Engineer: The tryptophan stands out at this site, on a nuclease from Novosphingobium sp. 9U. I want to know what a three-helix minibinder needs to sit beside it, so here are the two chains.
Target sequence: MIRLAIIAALASFQPAVAQTITGTAHAGDGDSFEVAGTKVRLFGVDAPEYRQTCQVNHSEWACGADAASALRVLIDNRLVTCIRRDTDVYNRTVANCMINGQDVAAQLVAQGYAIVLENGQADYAVIEARANAGKVGIWATKFDMPVDWRRAHARNPDAVRSPNSEQWSAPVRSQPRSSGYMYRNCDQARAAGAAPMRRGTAAYNPSLDGDNDGLACEPYRGRR
Starting binder sequence: QFNLFEFMLELVQEKARKNPSKESRRLLSAFEKMKKKAKGSPNPQNQPGFRKLLRLFRRVMRQ

The two are predicted to dock like this:
């Protein structure tokens, strides 16, 4: 009787893959980071590799380093909540991640620092189309898709590895106004019948959520 | 709730108007067919063929 209970208790300690990971985040490259010591990759998007460059006319821009800087600005030393979607071949947790109720991947796509993958959400694809039309970030450049750049540089692992270090040298572009977002102001959103817009949807624009409660362009009677 | 499909269709209409091509017209036609099939449905992304339509959308909108 007692020994059977000990066996049952040992079975209950079997490790399980956590579906939600919450903790302080530390950026790695433009689409991967650590949350509470767990390696996480953003679901459905791909950022330029850390050492990848993008061509602006006849000049090179360190778009990979700038993408990593953009992610760092969003998440470093902040509480991040990630919901696991998959585990990749490198044993990273592939997840949708939120900070202050805002989708991290969606923000990177809106800034032109990530492209949407085949398995990416439809709302990410809309955000990307807006960023491209506005020539935001990498969309103002000639660039290799990150997977193609990674393949071409596979023989030089230093070219694809991303130190979280002081090697970031490219200037951070001014945050684009809502050029990658569907609506630039609440009058536009209301005229389209889209208001109010809930955080985590393609129509949501954080600059239009003045009280940061997760609803942008709320009805006049209740909200500023 | 925001209708993501209708916003995608507006972007496709603008693309086909500003940058007409065989592919942008094909995309517009595919969206119009999906809209007809999804009549009365609040979630066109759940319709058969939406993933294929989304692949075409990404390709054309990146041109």
């Amino acid at each position: 009787m007692i020994r059977l209970a000990i066996i049952a208790a040992l079975a209950s300690f079997q490790p399980a893959v956590a579906q939600t990971i919450t903790g302080t985040a530390h950026a790695g490259d433009g689409d991967s980071f650590e949350v509470a010591g767990t390696k996480v990759r953003l679901f459905g998007v791909d950022a330029p590799e850390y050492r990848q460059t993008c061509q602006v006319n006849h000049s090179e821009w360190a778009c990979g380093a700038d993408a990593a800087s953009a992610l760092r600005v969003l998440i470093d030393n902040r509480l991040v909540t990630c919901i696991r979607r998959d585990t990749d071949v490198y044993n990273r947790t592939v997840a949708n991640c939120m900070i202050n109720g805002q989708d991290v991947a969606a923000q990177l796509v809106a800034q032109g620092y990530a492209i949407v993958l085949e398995n990416g959400q439809a709302d990410y694809a809309v955000i990307e189309a807006r960023a491209n039309a506005g020539k935001v970030g990498i969309w103002a450049t000639k660039f290799d898709m990150p997977v193609d750049w990674r393949r071409a540089h596979a023989r030089n692992p230093d070219a694809v590895r991303s130190p979280n270090s002081e090697q970031w040298s490219a200037p951070v572009r001014s945050q684009p106004r809502s050029s990658g977002y569907m609506y630039r102001n609440c009058d536009q959103a209301r005229a389209a019948g889209a208001a109010p817009m809930r955080r985590g949807t393609a129509a949501y624009n954080p600059s239009l959520d003045g009280d940061n409660d997760g609803l942008a362009c709320e009805p006049y009677r209740g909200r500023r | 709730q925001f209708n993501l499909f209708e916003f995608m269709l507006e972007l496709v209409q603008e693309k086909a108007r500003k940058n007409p091509s065989k592919e942008s017209r094909r995309l517009l036609s595919a969206f119009e067919k999906m809209k007809k099939k999804a009549k009365g449905s609040p979630n066109p992304q759940n319709q058969p063929g939406f993933r294929k339509l989304l692949r075409l959308f990404r390709r054309v909108m990146r041109q």

Analyst: That is the target's Trp139. In the starting model, the binder's Arg62 lies against it and also pairs with the target's Glu128. Most of the remaining surface is a helix running from Ala122 to Asn132, with small nonpolar residues along it, plus the loop just before it. The binder covers this with its helices 1 and 3. The structures are computed, and the effect of each sequence change is inferred from how a prediction model scores the interface; nothing here is measured.

Engineer: Then the starting binder is the template. The first candidate carries Pro42→Asp, in the loop between helices 2 and 3, where the proline has no steady target contact. Is that a favourable change for binding the target?

Analyst: Neutral, by the prediction: neither favourable nor harmful. The template stays as it is. Asp42 has no steady contact either, which probably explains why so little changes.

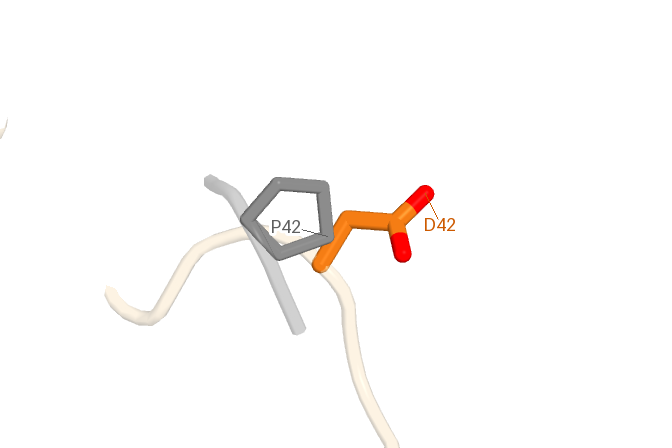
Close-up of Pro42→Asp, old side chain gray and new one orange, with no residue of the target (blue) close enough to be drawn. Throughout, dashed lines are the polar contacts of just the one model drawn; the discussion ignores those that don't recur across predictions.

Engineer: Next is Leu4→Phe, on helix 1. Leu4 packs against the target's Ala122, Asp123 and Val126. If I introduce the edit, does binding go down?

Analyst: Yes, it is predicted to drop, so the template keeps Leu4. Phe4 stays against Asp123 but loses Ala122 and Val126, and elsewhere the binder's Arg62 loses its contact with Met145. The larger ring probably fits this spot less well than leucine does.

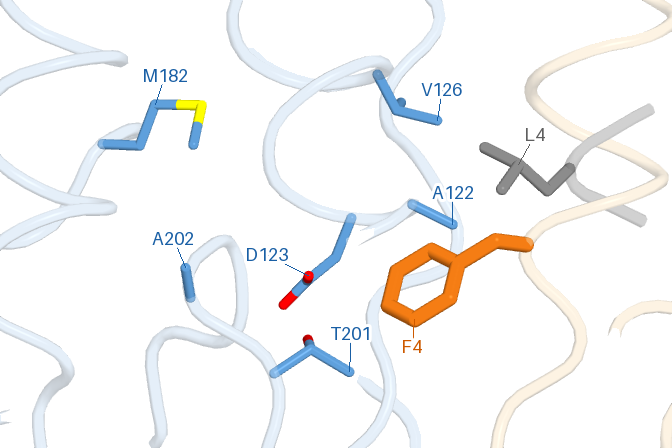
Close-up of Leu4→Phe, with the target's Ala122, Asp123 and Val126 among the residues drawn.

Engineer: One turn along helix 1, Phe7 packs against the target's Val126, Arg130, Met182 and Tyr183. If Phe7→Gln were adopted, would it be worth keeping?

Analyst: Yes, predicted binding improves with it, and Gln7 joins the template. The glutamine gives up the broad packing and hydrogen-bonds to Arg130. A likely reason is that a polar side chain suits the charged arginine better than a ring does.

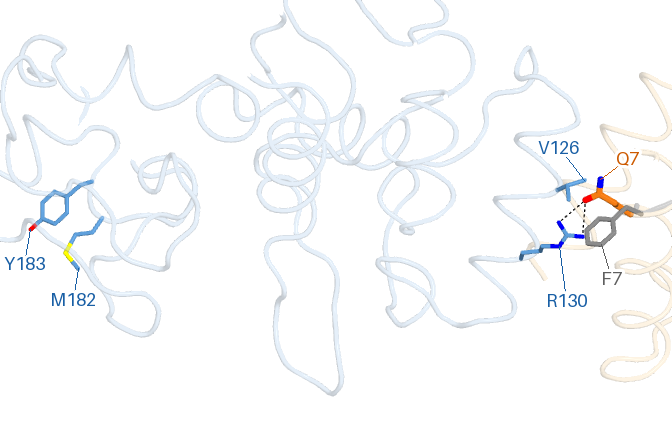
Close-up of Phe7→Gln, with the target's Val126, Arg130, Met182 and Tyr183 drawn.

Engineer: This candidate makes two edits to that template, Leu4→Phe and Gln7→Ala. Leu4 still covers Ala122, Asp123 and Val126, and Gln7 holds Arg130. Does it bind more tightly or more loosely than the template?

Analyst: More loosely, according to the prediction, so both edits are dropped. Phe4 now touches only Ala122, while Ala7 rests on Val126 and has lost the hydrogen bond to Arg130. Alanine has no polar group to replace that bond, which may contribute. Phe4 also looked unfavourable by itself in the starting binder, but this pair doesn't show how much each edit costs.

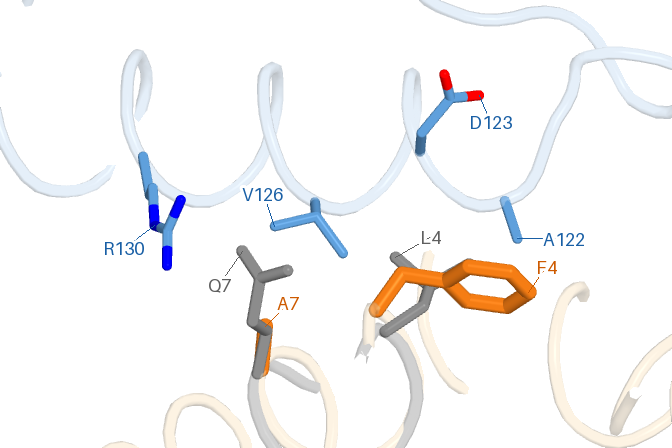
Close-up of Leu4→Phe and Gln7→Ala, with the target's Ala122, Asp123, Val126 and Arg130 drawn.

Engineer: Now Leu11→Trp on helix 1 together with Arg62→Glu near the end of helix 3. Leu11 packs on Val126 and Arg130. Arg62 has the salt bridge to Glu128, a hydrogen bond to the backbone of Val116, and packing on Trp139 and Met145. How is the favourability of binding affected?

Analyst: It is predicted to go down, by a large margin, and the template is unchanged. The model no longer places the binder with confidence, so there are no new contacts to read. Glu62 would put a negative charge where Arg62 had met the negative Glu128, a plausible source of trouble. Trp11 could matter too, and the pair can't separate them.

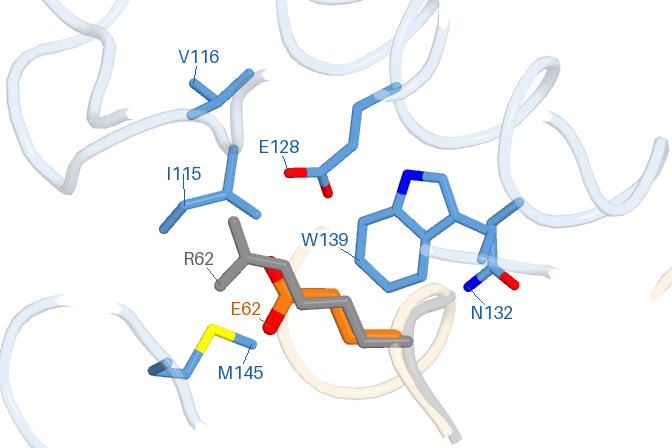
Close-up of Arg62→Glu, the variant laid onto the earlier design's pose, with the target's Val116, Glu128, Trp139 and Met145 among the residues drawn.

Engineer: Another pair: Asn19→His, in the loop between helices 1 and 2, and Arg58→Ile on helix 3. Asn19 has no steady contact. Arg58 packs on Val116 and Glu118 and hydrogen-bonds to the backbone of Glu118. Any binding penalty?

Analyst: None; the prediction calls it a bonus, and both edits enter the template. Ile58 packs on Val116 and Ala125, and His19 still touches nothing steadily. Nearby, the binder's Arg51 gains a hydrogen bond to the backbone of Gly120, while Arg55 loses its salt bridge with Glu118. The nonpolar isoleucine probably suits Val116 and Ala125, but the edits came together, so the gain can't be assigned to it with certainty.

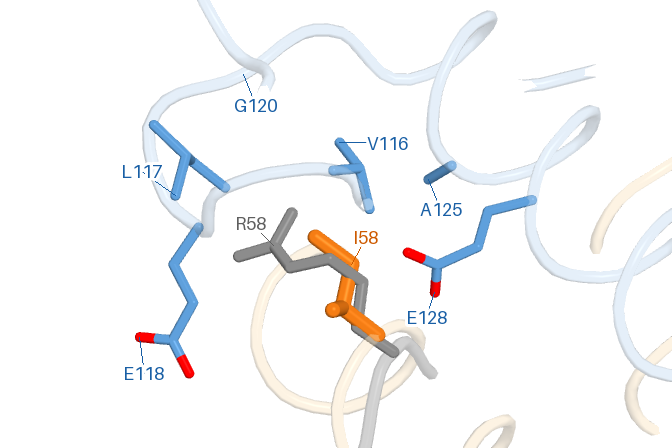
Close-up of Arg58→Ile, with the target's Val116, Glu118, Gly120 and Ala125 among the residues drawn.

Engineer: With His19 and Ile58 in place, the next candidate has Leu4→Lys and Leu11→Glu. Leu4 packs on Ala122, Asp123 and Val126, and Leu11 on Val126 and Arg130. Is this a favourable combination?

Analyst: No, it is predicted to be strongly unfavourable, and the template keeps both leucines. Again there is no reliable placement of the binder, hence no contacts to compare. Two charged side chains replacing leucines beside Ala122 and Val126 would be poorly matched there, though the candidate doesn't show which does more harm.

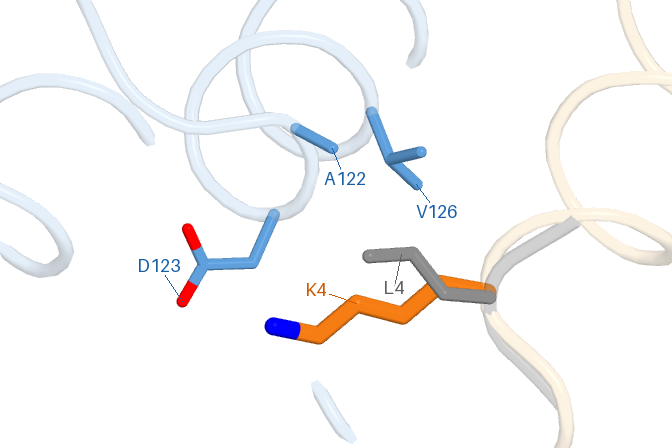
Close-up of Leu4→Lys, the variant laid onto the earlier design's pose, with the target's Ala122, Asp123 and Val126 drawn.

Engineer: Met8→Tyr, also on helix 1. Met8 packs on Val126 alone. Does binding go down if I introduce it?

Analyst: No, it is predicted to hold steady, so Met8 remains in the template. That is notable, because Tyr8 packs on Ala122, Ala125 and Val126 and hydrogen-bonds to the backbone of Ala122. The binder's Gln45 also picks up contacts with Ala122 and Gln121. Against that, Leu11 trades Arg130 for Ala129, Leu54 loses Ala122, and Ile58 loses Ala125. The gains and losses may roughly cancel.

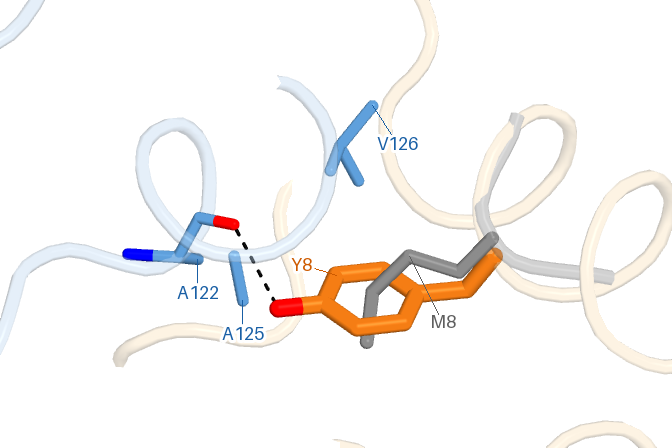
Close-up of Met8→Tyr, with the target's Ala122, Ala125 and Val126 drawn.

Engineer: Glu32→Arg reverses a charge on helix 2, at a residue with no steady target contact. Would it be worth keeping for binding?

Analyst: Not especially; predicted binding barely changes, and the template stands. Arg32 has no steady contact either, so even a reversed charge probably has little to act on there.

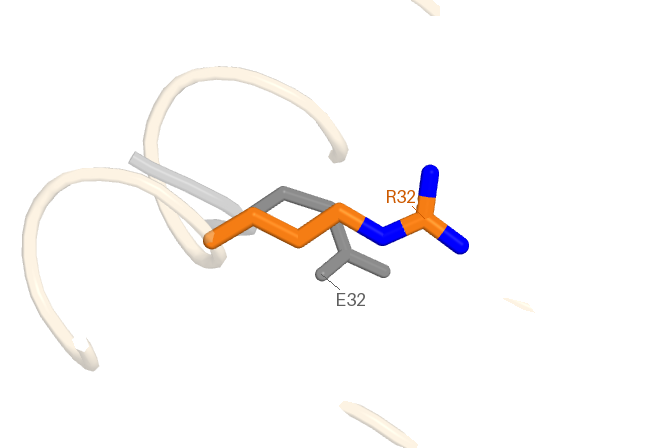
Close-up of Glu32→Arg, with no target residue close enough to be drawn.

Engineer: And Ser21→Thr, in the loop between helices 1 and 2? The serine has no steady target contact. Is the variant a tighter or looser binder than the template?

Analyst: Neither; it is expected to bind about as well, and Ser21 stays. Thr21 also lacks a steady contact, and the edit is small, adding one methyl group.

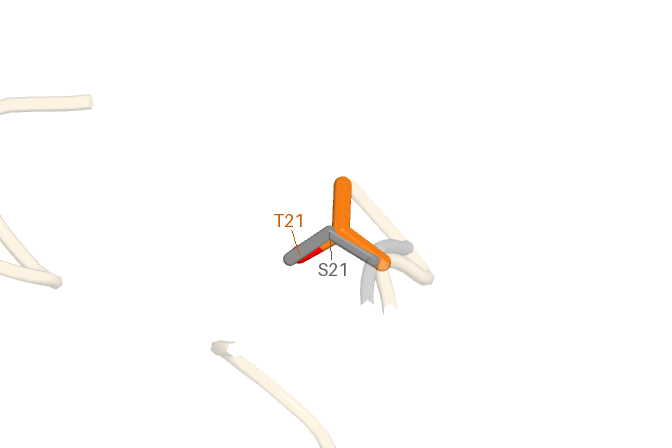
Close-up of Ser21→Thr, with no target residue close enough to be drawn.

Engineer: Here is Gln7→Asn with Ile58→Arg, which restores the starting arginine. Gln7 hydrogen-bonds to Arg130, and Ile58 packs on Val116 and Ala125. What happens to the favourability of binding?

Analyst: It is predicted to go down, so Gln7 and Ile58 are retained. The contacts don't explain why. Asn7 keeps the hydrogen bond to Arg130 and adds Val126. Arg58 packs on Val116, Glu118 and Ala125 and hydrogen-bonds to the backbone of Glu118. Arg55 regains its salt bridge with Glu118, and only Arg51's bond to the backbone of Gly120 is lost. The result agrees with the earlier preference for Ile58, but either edit could be responsible.

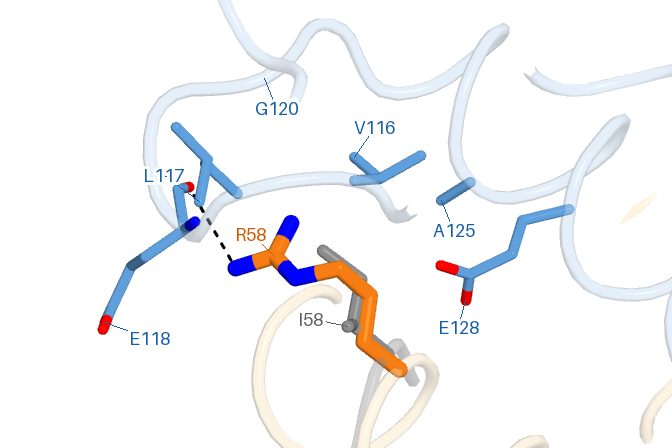
Close-up of Ile58→Arg, with the target's Val116, Glu118, Gly120 and Ala125 among the residues drawn.

Engineer: Two aromatics on helix 3 shrink in this one: Phe50→Leu and Phe57→Val. Phe50 packs on Ala122, and Phe57 on Ala125 and Ala129. Any binding penalty?

Analyst: Yes, a large one is predicted, and both phenylalanines stay. Neither Leu50 nor Val57 makes a steady target contact. Met8 gains Ala122, but Leu11 loses Arg130. The smaller side chains probably leave the alanines uncovered, although the shares of the two edits are unknown.

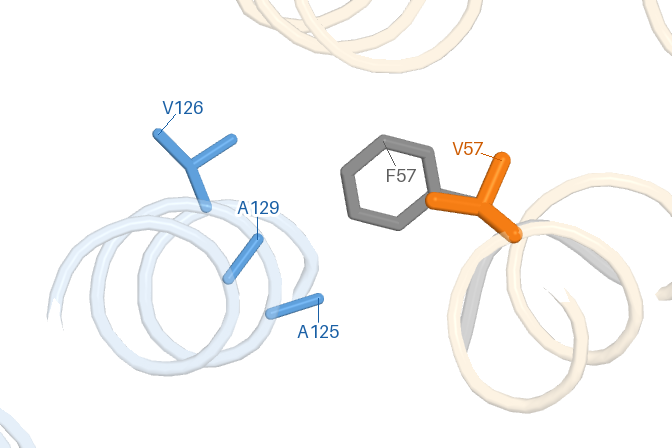
Close-up of Phe57→Val, with the target's Ala125, Val126 and Ala129 drawn.

Engineer: Ala16→Val on helix 1 and Arg25→Lys on helix 2, both at residues without steady target contacts. Favourable?

Analyst: Neutral, as modelled, so the template doesn't change. Val16 and Lys25 make no steady contacts either, which fits the flat result.

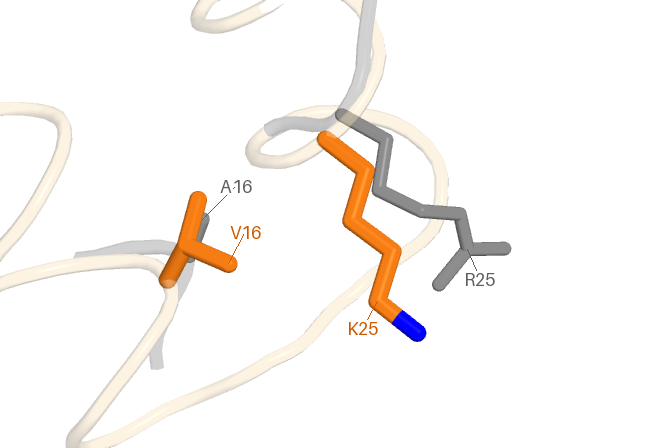
Close-up of Ala16→Val and Arg25→Lys, with no target residue close enough to be drawn.

Engineer: Ala16→Val again, now with Arg51→Lys on helix 3. Arg51 hydrogen-bonds to the backbone of Glu118 and Gly120. Does binding drop?

Analyst: No, it is predicted to hold steady, and Arg51 stays in the template. Lys51 has no steady target contact, and Leu11 loses Arg130. The contacts alone would suggest a cost, so Arg51's hydrogen bonds may contribute little.

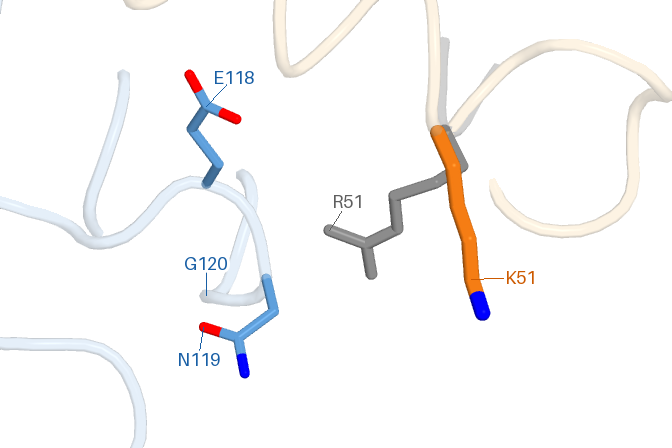
Close-up of Arg51→Lys, with the target's Glu118, Asn119 and Gly120 drawn.

Engineer: Pro42→Asp returns, this time on the template with Gln7, His19 and Ile58. The proline still has no steady contact. Is it worth keeping now?

Analyst: Not for binding, which is again predicted to barely change. The template keeps Pro42. Asp42 remains without a steady contact, so the new surroundings probably give it no role.

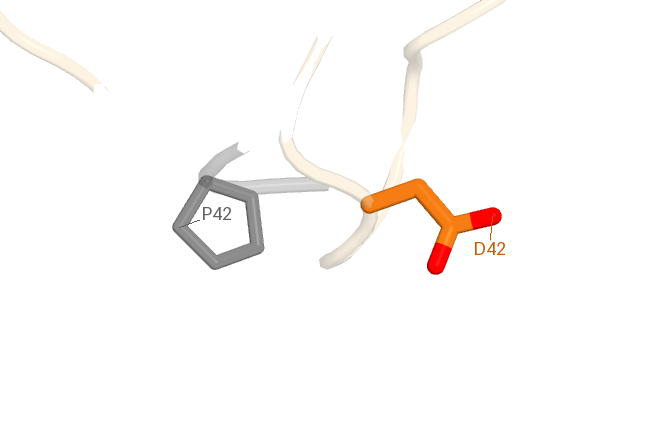
Close-up of Pro42→Asp, the old binder laid onto the new pose, with no target residue close enough to be drawn.

Engineer: Which design stands at the end?

Analyst: The template with Phe7→Gln, Asn19→His and Arg58→Ile, predicted to be far better than the starting binder.
Final binder sequence: QFNLFEQMLELVQEKARKHPSKESRRLLSAFEKMKKKAKGSPNPQNQPGFRKLLRLFIRVMRQ

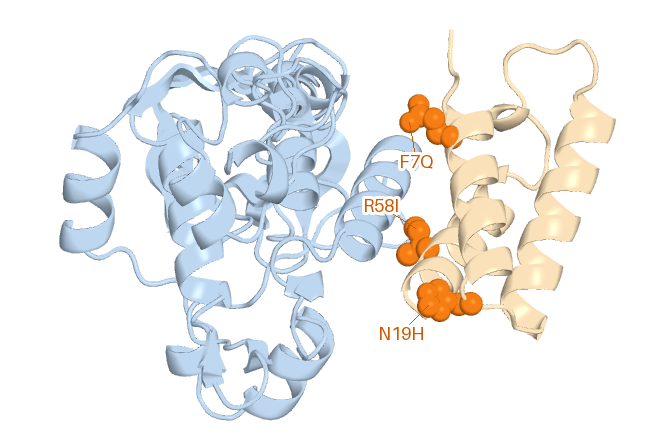
The whole final complex, target pale blue and binder pale orange, with the side chains that differ from the start shown as orange spheres.

Engineer: So what does this target want from a binder?

Analyst: The predictions favor a nonpolar face over the helix from Ala122 to Ala129. Leucine suits position 4, where phenylalanine looks worse and lysine appeared only in a failing pair. Leu11 is best kept, though its replacements were never tested alone. Phe50 and Phe57 should stay large and aromatic, on evidence from their joint loss. Position 8 accepts methionine or tyrosine.

Engineer: And the polar positions?

Analyst: Near Arg130, position 7 favors glutamine over phenylalanine; alanine and asparagine appeared only in weaker pairs. At position 62, keep arginine for Glu128 and Trp139 and avoid a negative charge, remembering that the test also changed Leu11. Isoleucine looks better than arginine at 58, again from paired edits. Position 51 tolerates lysine. Positions 21, 32 and 42, away from the target, offer little to gain from the edits tried, and more contacts do not by themselves predict a better binder.